The target is ribonuclease HI from the Stenosarchaea group.

Target sequence: MYIVKINGSATPNPGMRTIEIIVSEKNNIIDEISKDMGSGTCHEAEYLALIEGLKLAIACELTDSDIVFQSDNQLVVFQVNGMYQVSKDTLKPLNTEARELLSNFQSARVEWVPKKRIFKATVIKDLEYMEPPASCA

Starting nanobody sequence: QVQLVESGGGLVQPGGSLRLSCVASGFSVSTGVNNWFRQAPGKEREFVAGVVGSTGSTYYADSVKGRFTVSRDDAKNTVYLQMNSLKPEDTGVYYCKRYDSSSKTYLWGQGTQVTVSS

Folding the sequences together gives this model.
Amino acid sequence: MYIVKINGSATPNPGMRTIEIIVSEKNNIIDEISKDMGSGTCHEAEYLALIEGLKLAIACELTDSDIVFQSDNQLVVFQVNGMYQVSKDTLKPLNTEARELLSNFQSARVEWVPKKRIFKATVIKDLEYMEPPASCA
Amino acid sequence: QVQLVESGGGLVQPGGSLRLSCVASGFSVSTGVNNWFRQAPGKEREFVAGVVGSTGSTYYADSVKGRFTVSRDDAKNTVYLQMNSLKPEDTGVYYCKRYDSSSKTYLWGQGTQVTVSS
Repeated sequence: MYIVKINGSATPNPGMRTIEIIVSEKNNIIDEISKDMGSGTCHEAEYLALIEGLKLAIACELTDSDIVFQSDNQLVVFQVNGMYQVSKDTLKPLNTEARELLSNFQSARVEWVPKKRIFKATVIKDLEYMEPPASCA
Repeated sequence: QVQLVESGGGLVQPGGSLRLSCVASGFSVSTGVNNWFRQAPGKEREFVAGVVGSTGSTYYADSVKGRFTVSRDDAKNTVYLQMNSLKPEDTGVYYCKRYDSSSKTYLWGQGTQVTVSS
């Protein structure tokens, strides 16, 4: 089973959107991305992190595997899972793209997790990163 | 019936260009996600590029970024892969791939051979 931890932020909000993505299997980090995504809101940034995480998982050929995308953003998770309507025009195309990308996966879930567990980061990251894996791309 | 058919492969010199076509039948390329993969002899199949149907958003493997461009023509229901600055390591059979949600299966084309050699 693969776990993709995603985080999107905009500080200030709105402001520069940044994304962080970590792909792991059984606590072994397989790949990671950290980059700027231009100006916008924190919800837009979280959607972009999910979208880039989905694209990375496709590029790593994980679509046939059990895979879980973890986000600390309840709005994005519930909108992607169809539990909330998407009313904001800026989020509609992002929601559409995320759901289209998800349709390429045989066994994918998007789940909410508390922020302290997704990127609580320095201690857990240091233990998990003692020997980081090579990029799958 | 759902189908993907690749064409446009051939022999080209290093530094040359080719454009591959992937013609879709039974669904619209304006929906879902269409991907290009390649396989060299004796190697594992690897991801090359993809395009998201609804947004036209594209993404690439690091090895081809800046040299390859994926695009589509919705009127012809076709996805293209423009390959520029070709290198011998780009040699292989190129496949288009898509998940068909109606049949719940992956669709692969038959492949088209690209050979980059002097």

All structures and effects on binding described here are computed predictions, untested by experiment.

Is the G32A variant predicted to be a stronger or weaker binder than its parent, the starting nanobody?

Result: Weaker. In CDR1, G32 hydrogen-bonds through its backbone to target E100, whereas alanine only grazes that residue. Binder V33 gains contact with target E100, and binder F47 and Y59 with target I58, but binder Y106 loses its hydrogen bonds to target T63. Even an added methyl group may shift how the nanobody sits.

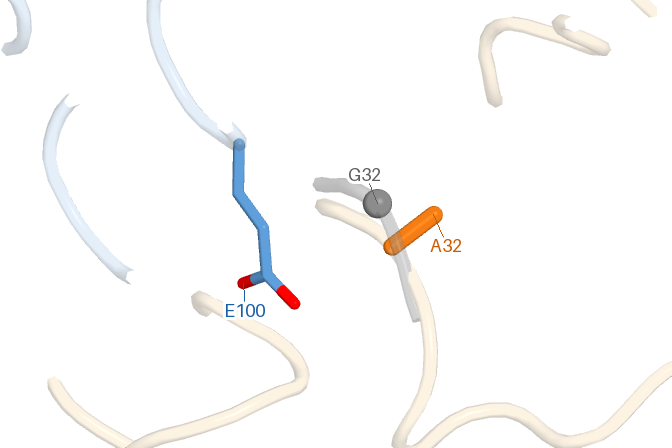
G32A beside target E100, with the old side chain in gray, the new one in orange and the target in blue. Only one of the repeated predictions is pictured each time, with dashes for its possible hydrogen bonds; a bond that most other predictions lack is treated as absent in the text.

Is G32M harmful or helpful to modeled binding?

Result: Very harmful, apparently. With methionine replacing the glycine that bonds to target E100, the nanobody cannot be placed reliably. Taken with the alanine variant, this suggests that the position has little room for a side chain or needs glycine's backbone freedom.

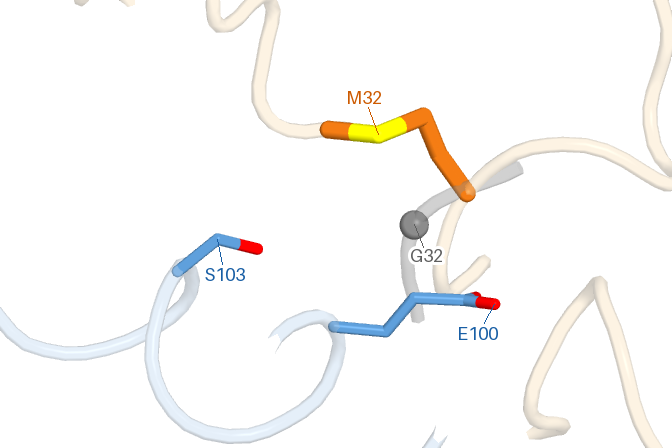
G32M, shown with target E100 and S103.

Which direction does predicted binding move with Y106W?

Result: Downward. In CDR3, Y106 hydrogen-bonds to target T63 and to the backbone of T63 and N104, while resting against the target's T63, D64 and Q106. Tryptophan touches target T63 and N104 and bonds to D64, but gives up the tyrosine's hydrogen bonds. The larger ring may be a poor match for this polar patch.

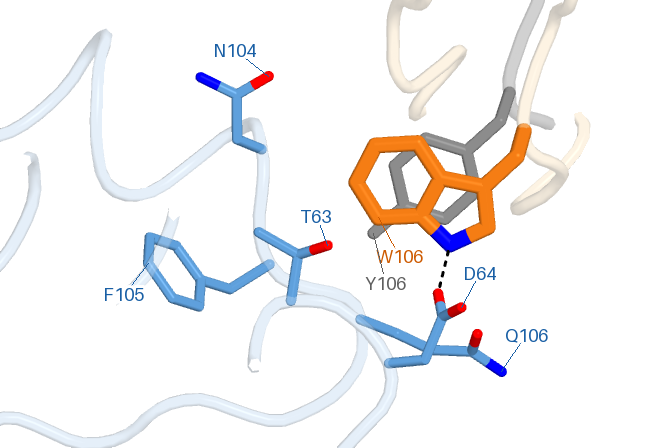
Y106W among target T63, D64, N104, F105 and Q106.

Is the S54F variant expected to bind more strongly or more weakly than the parent?

Result: More weakly. S54, in CDR2, hydrogen-bonds to target E100 through both backbone and side chain. Phenylalanine keeps the backbone bond and lies against target T96 and E100, but has no hydroxyl to offer the carboxylate. That loss seems to outweigh both the new packing and a salt bridge that appears between binder K97 and target E61.

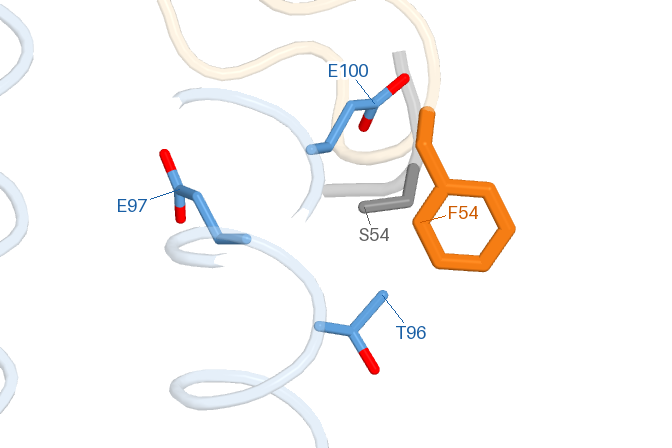
S54F next to target T96, E97 and E100.

Does Y59D harm or help predicted binding?

Result: It appears to harm it greatly. The ring of Y59, in CDR2, leans on target K55, and the aspartate variant has no dependable modeled placement. An acid might look like a natural partner for lysine, but the aromatic surface probably matters more here than an opposite charge.

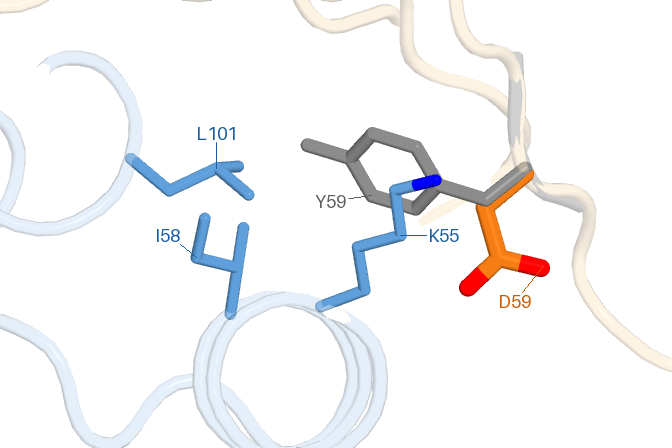
Y59D laid onto the parent's pose, with target K55, I58 and L101.

Which way does computed binding go with S57P?

Result: Sharply downward. S57, in CDR2, hydrogen-bonds to target K55 and E97, and with proline it is unclear how the nanobody would dock. Proline removes the hydroxyl and the backbone NH and also constrains the chain, any of which could contribute.

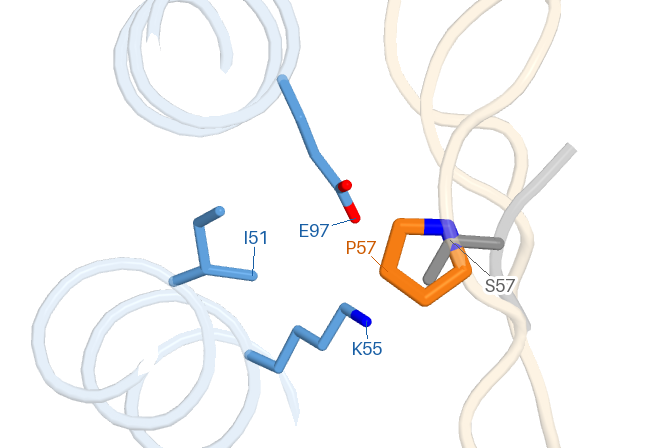
S57P overlaid on the parent's pose, near target I51, K55 and E97.

Is the V33H variant modeled as a stronger or weaker binder than the parent?

Result: Far weaker. V33, in CDR1, nestles against L101 and N104 on a target helix. The histidine variant yields no trustworthy arrangement of the complex, perhaps because a larger, polar ring cannot occupy a space suited to valine.

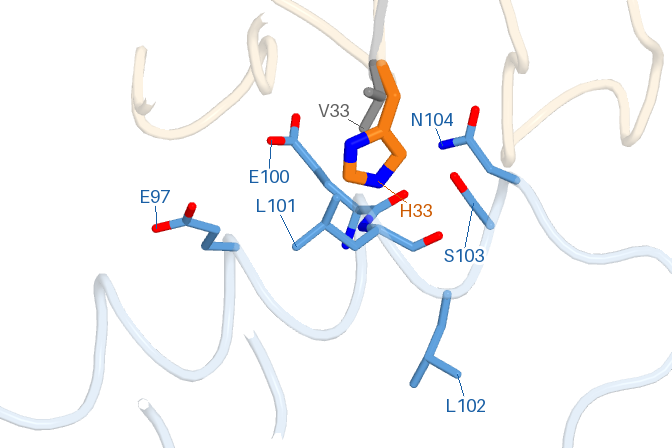
V33H placed on the parent's pose, with target residues including E100, L101 and N104.

Is Y106Q expected to be harmful or helpful?

Result: Helpful, apparently, and this variant becomes the parent. Glutamine keeps a hydrogen bond to target T63 and contact with D64, and adds a hydrogen bond to D64, while shedding some of the tyrosine's packing. A slimmer polar side chain in this part of CDR3 seems to suit the target loop. Bonding to D64 cannot be the whole explanation, since tryptophan does that too.

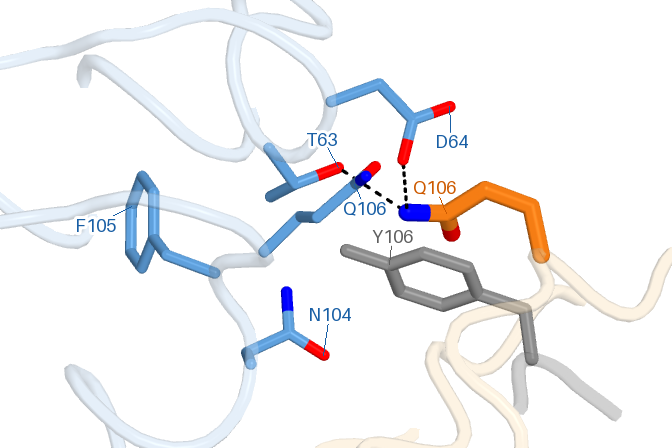
Y106Q, shown with target T63, D64, N104, F105 and Q106.

Which direction does modeled binding move when G53P is added to the parent?

Result: Downward. G53, in CDR2, hardly reaches target E100, while proline sits against it. The added contact does not explain the decline, though proline may restrict a turn that favors glycine.

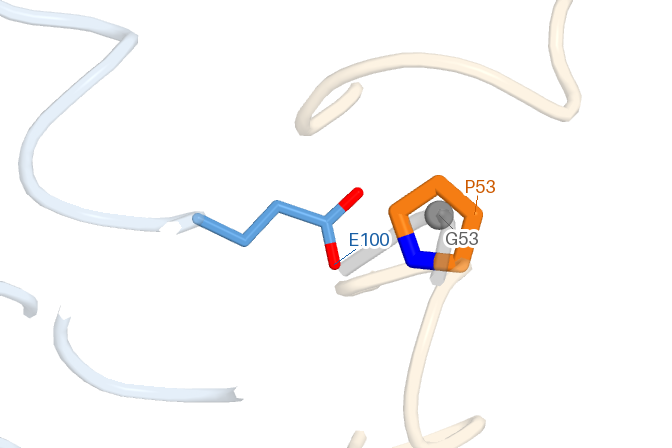
G53P beside target E100.

Is the Y99H variant predicted to bind more strongly or more weakly than the parent?

Result: More weakly. At this CDR3 position, tyrosine and histidine both lie against the target's N104 and Q106, so the contacts offer no clear cause. The smaller ring may simply cover that surface less well.

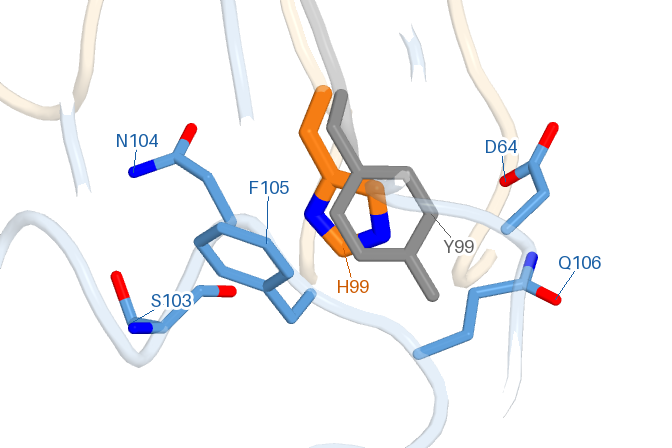
Y99H near target D64, S103, N104, F105 and Q106.

Is Y59W harmful or helpful to computed binding?

Result: Helpful, it seems, and the change joins Y106Q in the parent. Where tyrosine rests on target K55, tryptophan spreads across K55, I58 and L101 and hydrogen-bonds to the K55 backbone. Its indole offers a broad nonpolar face and an NH donor, which plausibly suit this helical patch. A need for that surface would also fit the poor showing of aspartate.

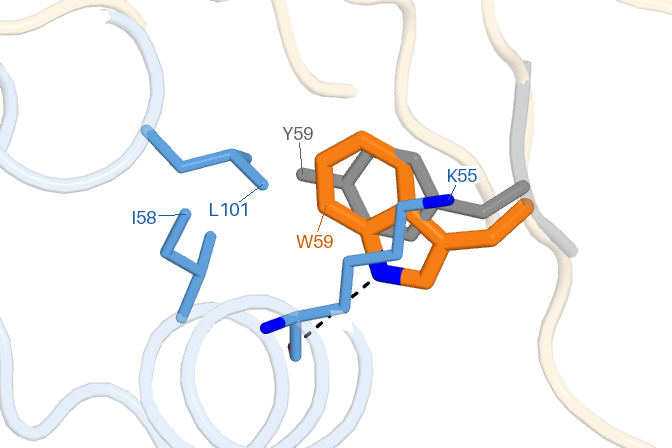
Y59W with target K55, I58 and L101.

Which way does predicted binding move with K97F?

Result: Downward. Binder K97, in CDR3, only brushes target T63, and phenylalanine makes similarly faint contact with T63 and N104. Meanwhile, binder Q106 loses its hydrogen bond to target D64. The ring appears to disturb a nearby polar interaction while adding little of its own.

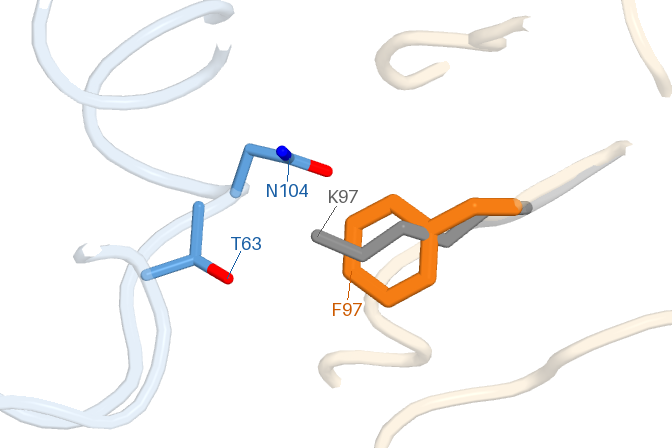
K97F alongside target T63 and N104.

Is the V33L variant expected to be a stronger or weaker binder than the parent?

Result: Much weaker. Leucine retains valine's contacts with target L101 and N104 and also reaches I58, so the contacts alone do not account for the drop. Since histidine also fares badly, this CDR1 site probably calls for valine's compact shape, and hydrophobicity is not enough.

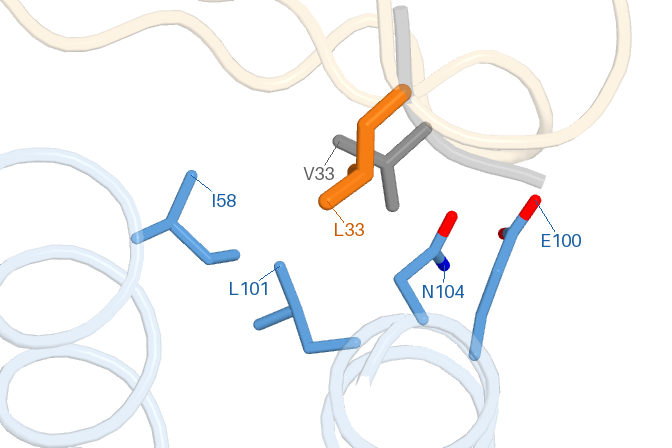
V33L among target I58, E100, L101 and N104.

Does S54R harm or help modeled binding?

Result: Neither, apparently, and the parent keeps serine. Arginine trades serine's hydrogen bonds to target E100 for a salt bridge with it, plus packing against T96 and E100. Set beside the phenylalanine variant, this suggests that the position tolerates bulk when the side chain still gives E100 a polar partner.

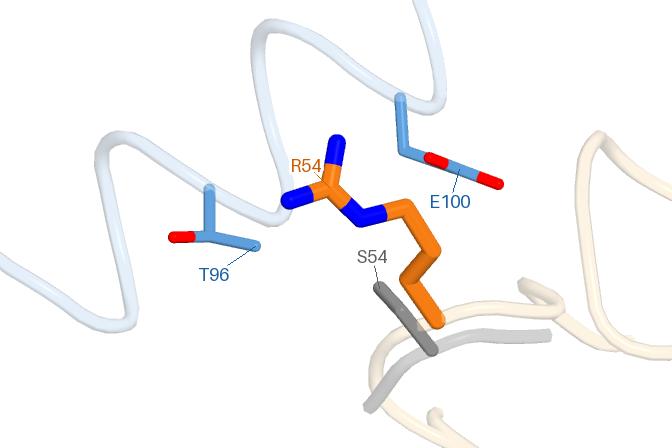
S54R next to target T96 and E100.

Which direction does computed binding move with the binder change Q106S?

Result: Nowhere; it stays roughly flat, and glutamine is retained. In the parent, binder Q106 hydrogen-bonds to target T63, D64 and the N104 backbone, and also presses against D64. Serine keeps only the bond to D64 yet does about as well. Across the residues tried here, a nonaromatic polar side chain that reaches D64 seems sufficient.

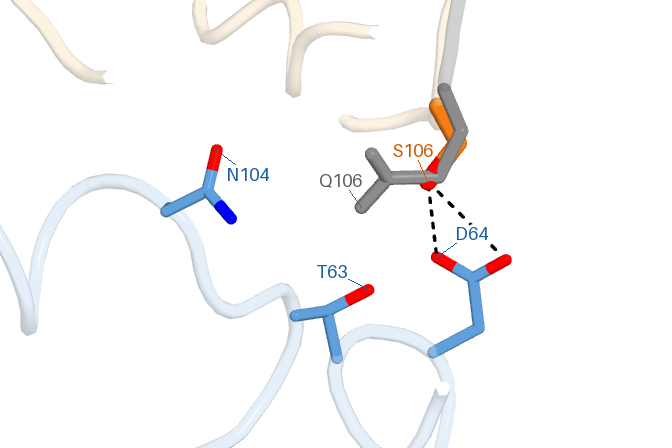
Binder Q106S with target T63, D64 and N104.

Which design comes out best overall?

Result: The nanobody carrying Y59W and Y106Q. It is predicted to bind far better than the starting design, and its interface is modeled with confidence.

Final sequence: QVQLVESGGGLVQPGGSLRLSCVASGFSVSTGVNNWFRQAPGKEREFVAGVVGSTGSTWYADSVKGRFTVSRDDAKNTVYLQMNSLKPEDTGVYYCKRYDSSSKTQLWGQGTQVTVSS

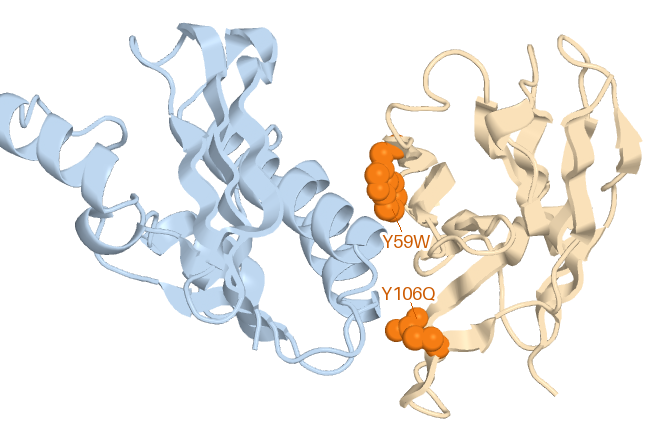
The whole final complex, with the target in pale blue, the binder in pale orange and the Y59W and Y106Q side chains as orange spheres.

What does this target want from a binder?

The predictions favor closely fitted packing on the target's helices, flanked by polar partners. On the binder, that means a compact valine at 33 against target L101 and N104, and a large aromatic at 59, preferably tryptophan, across target K55, I58 and L101. Serine at 57 bonds to target K55 and E97, while serine or arginine at 54 partners target E100. In CDR3, the models prefer tyrosine to histidine at 99, and glutamine or serine at 106, facing target D64.

Other binder residues support the modeled interface, though no variant tests them. V52 and T55 meet the helix around target E97, framework F37 and F47 touch target E61 and A59 respectively, and framework R45 forms a salt bridge with E61.

The predictions argue against replacing the binder's glycine at 32, enlarging V33, putting proline at 53 or 57, or exchanging the ring at 59 for aspartate. They also disfavor phenylalanine at 54 or 97 and aromatic bulk at 106. Added size improves predicted binding only at position 59, so touching more of the target is no guarantee of a better design.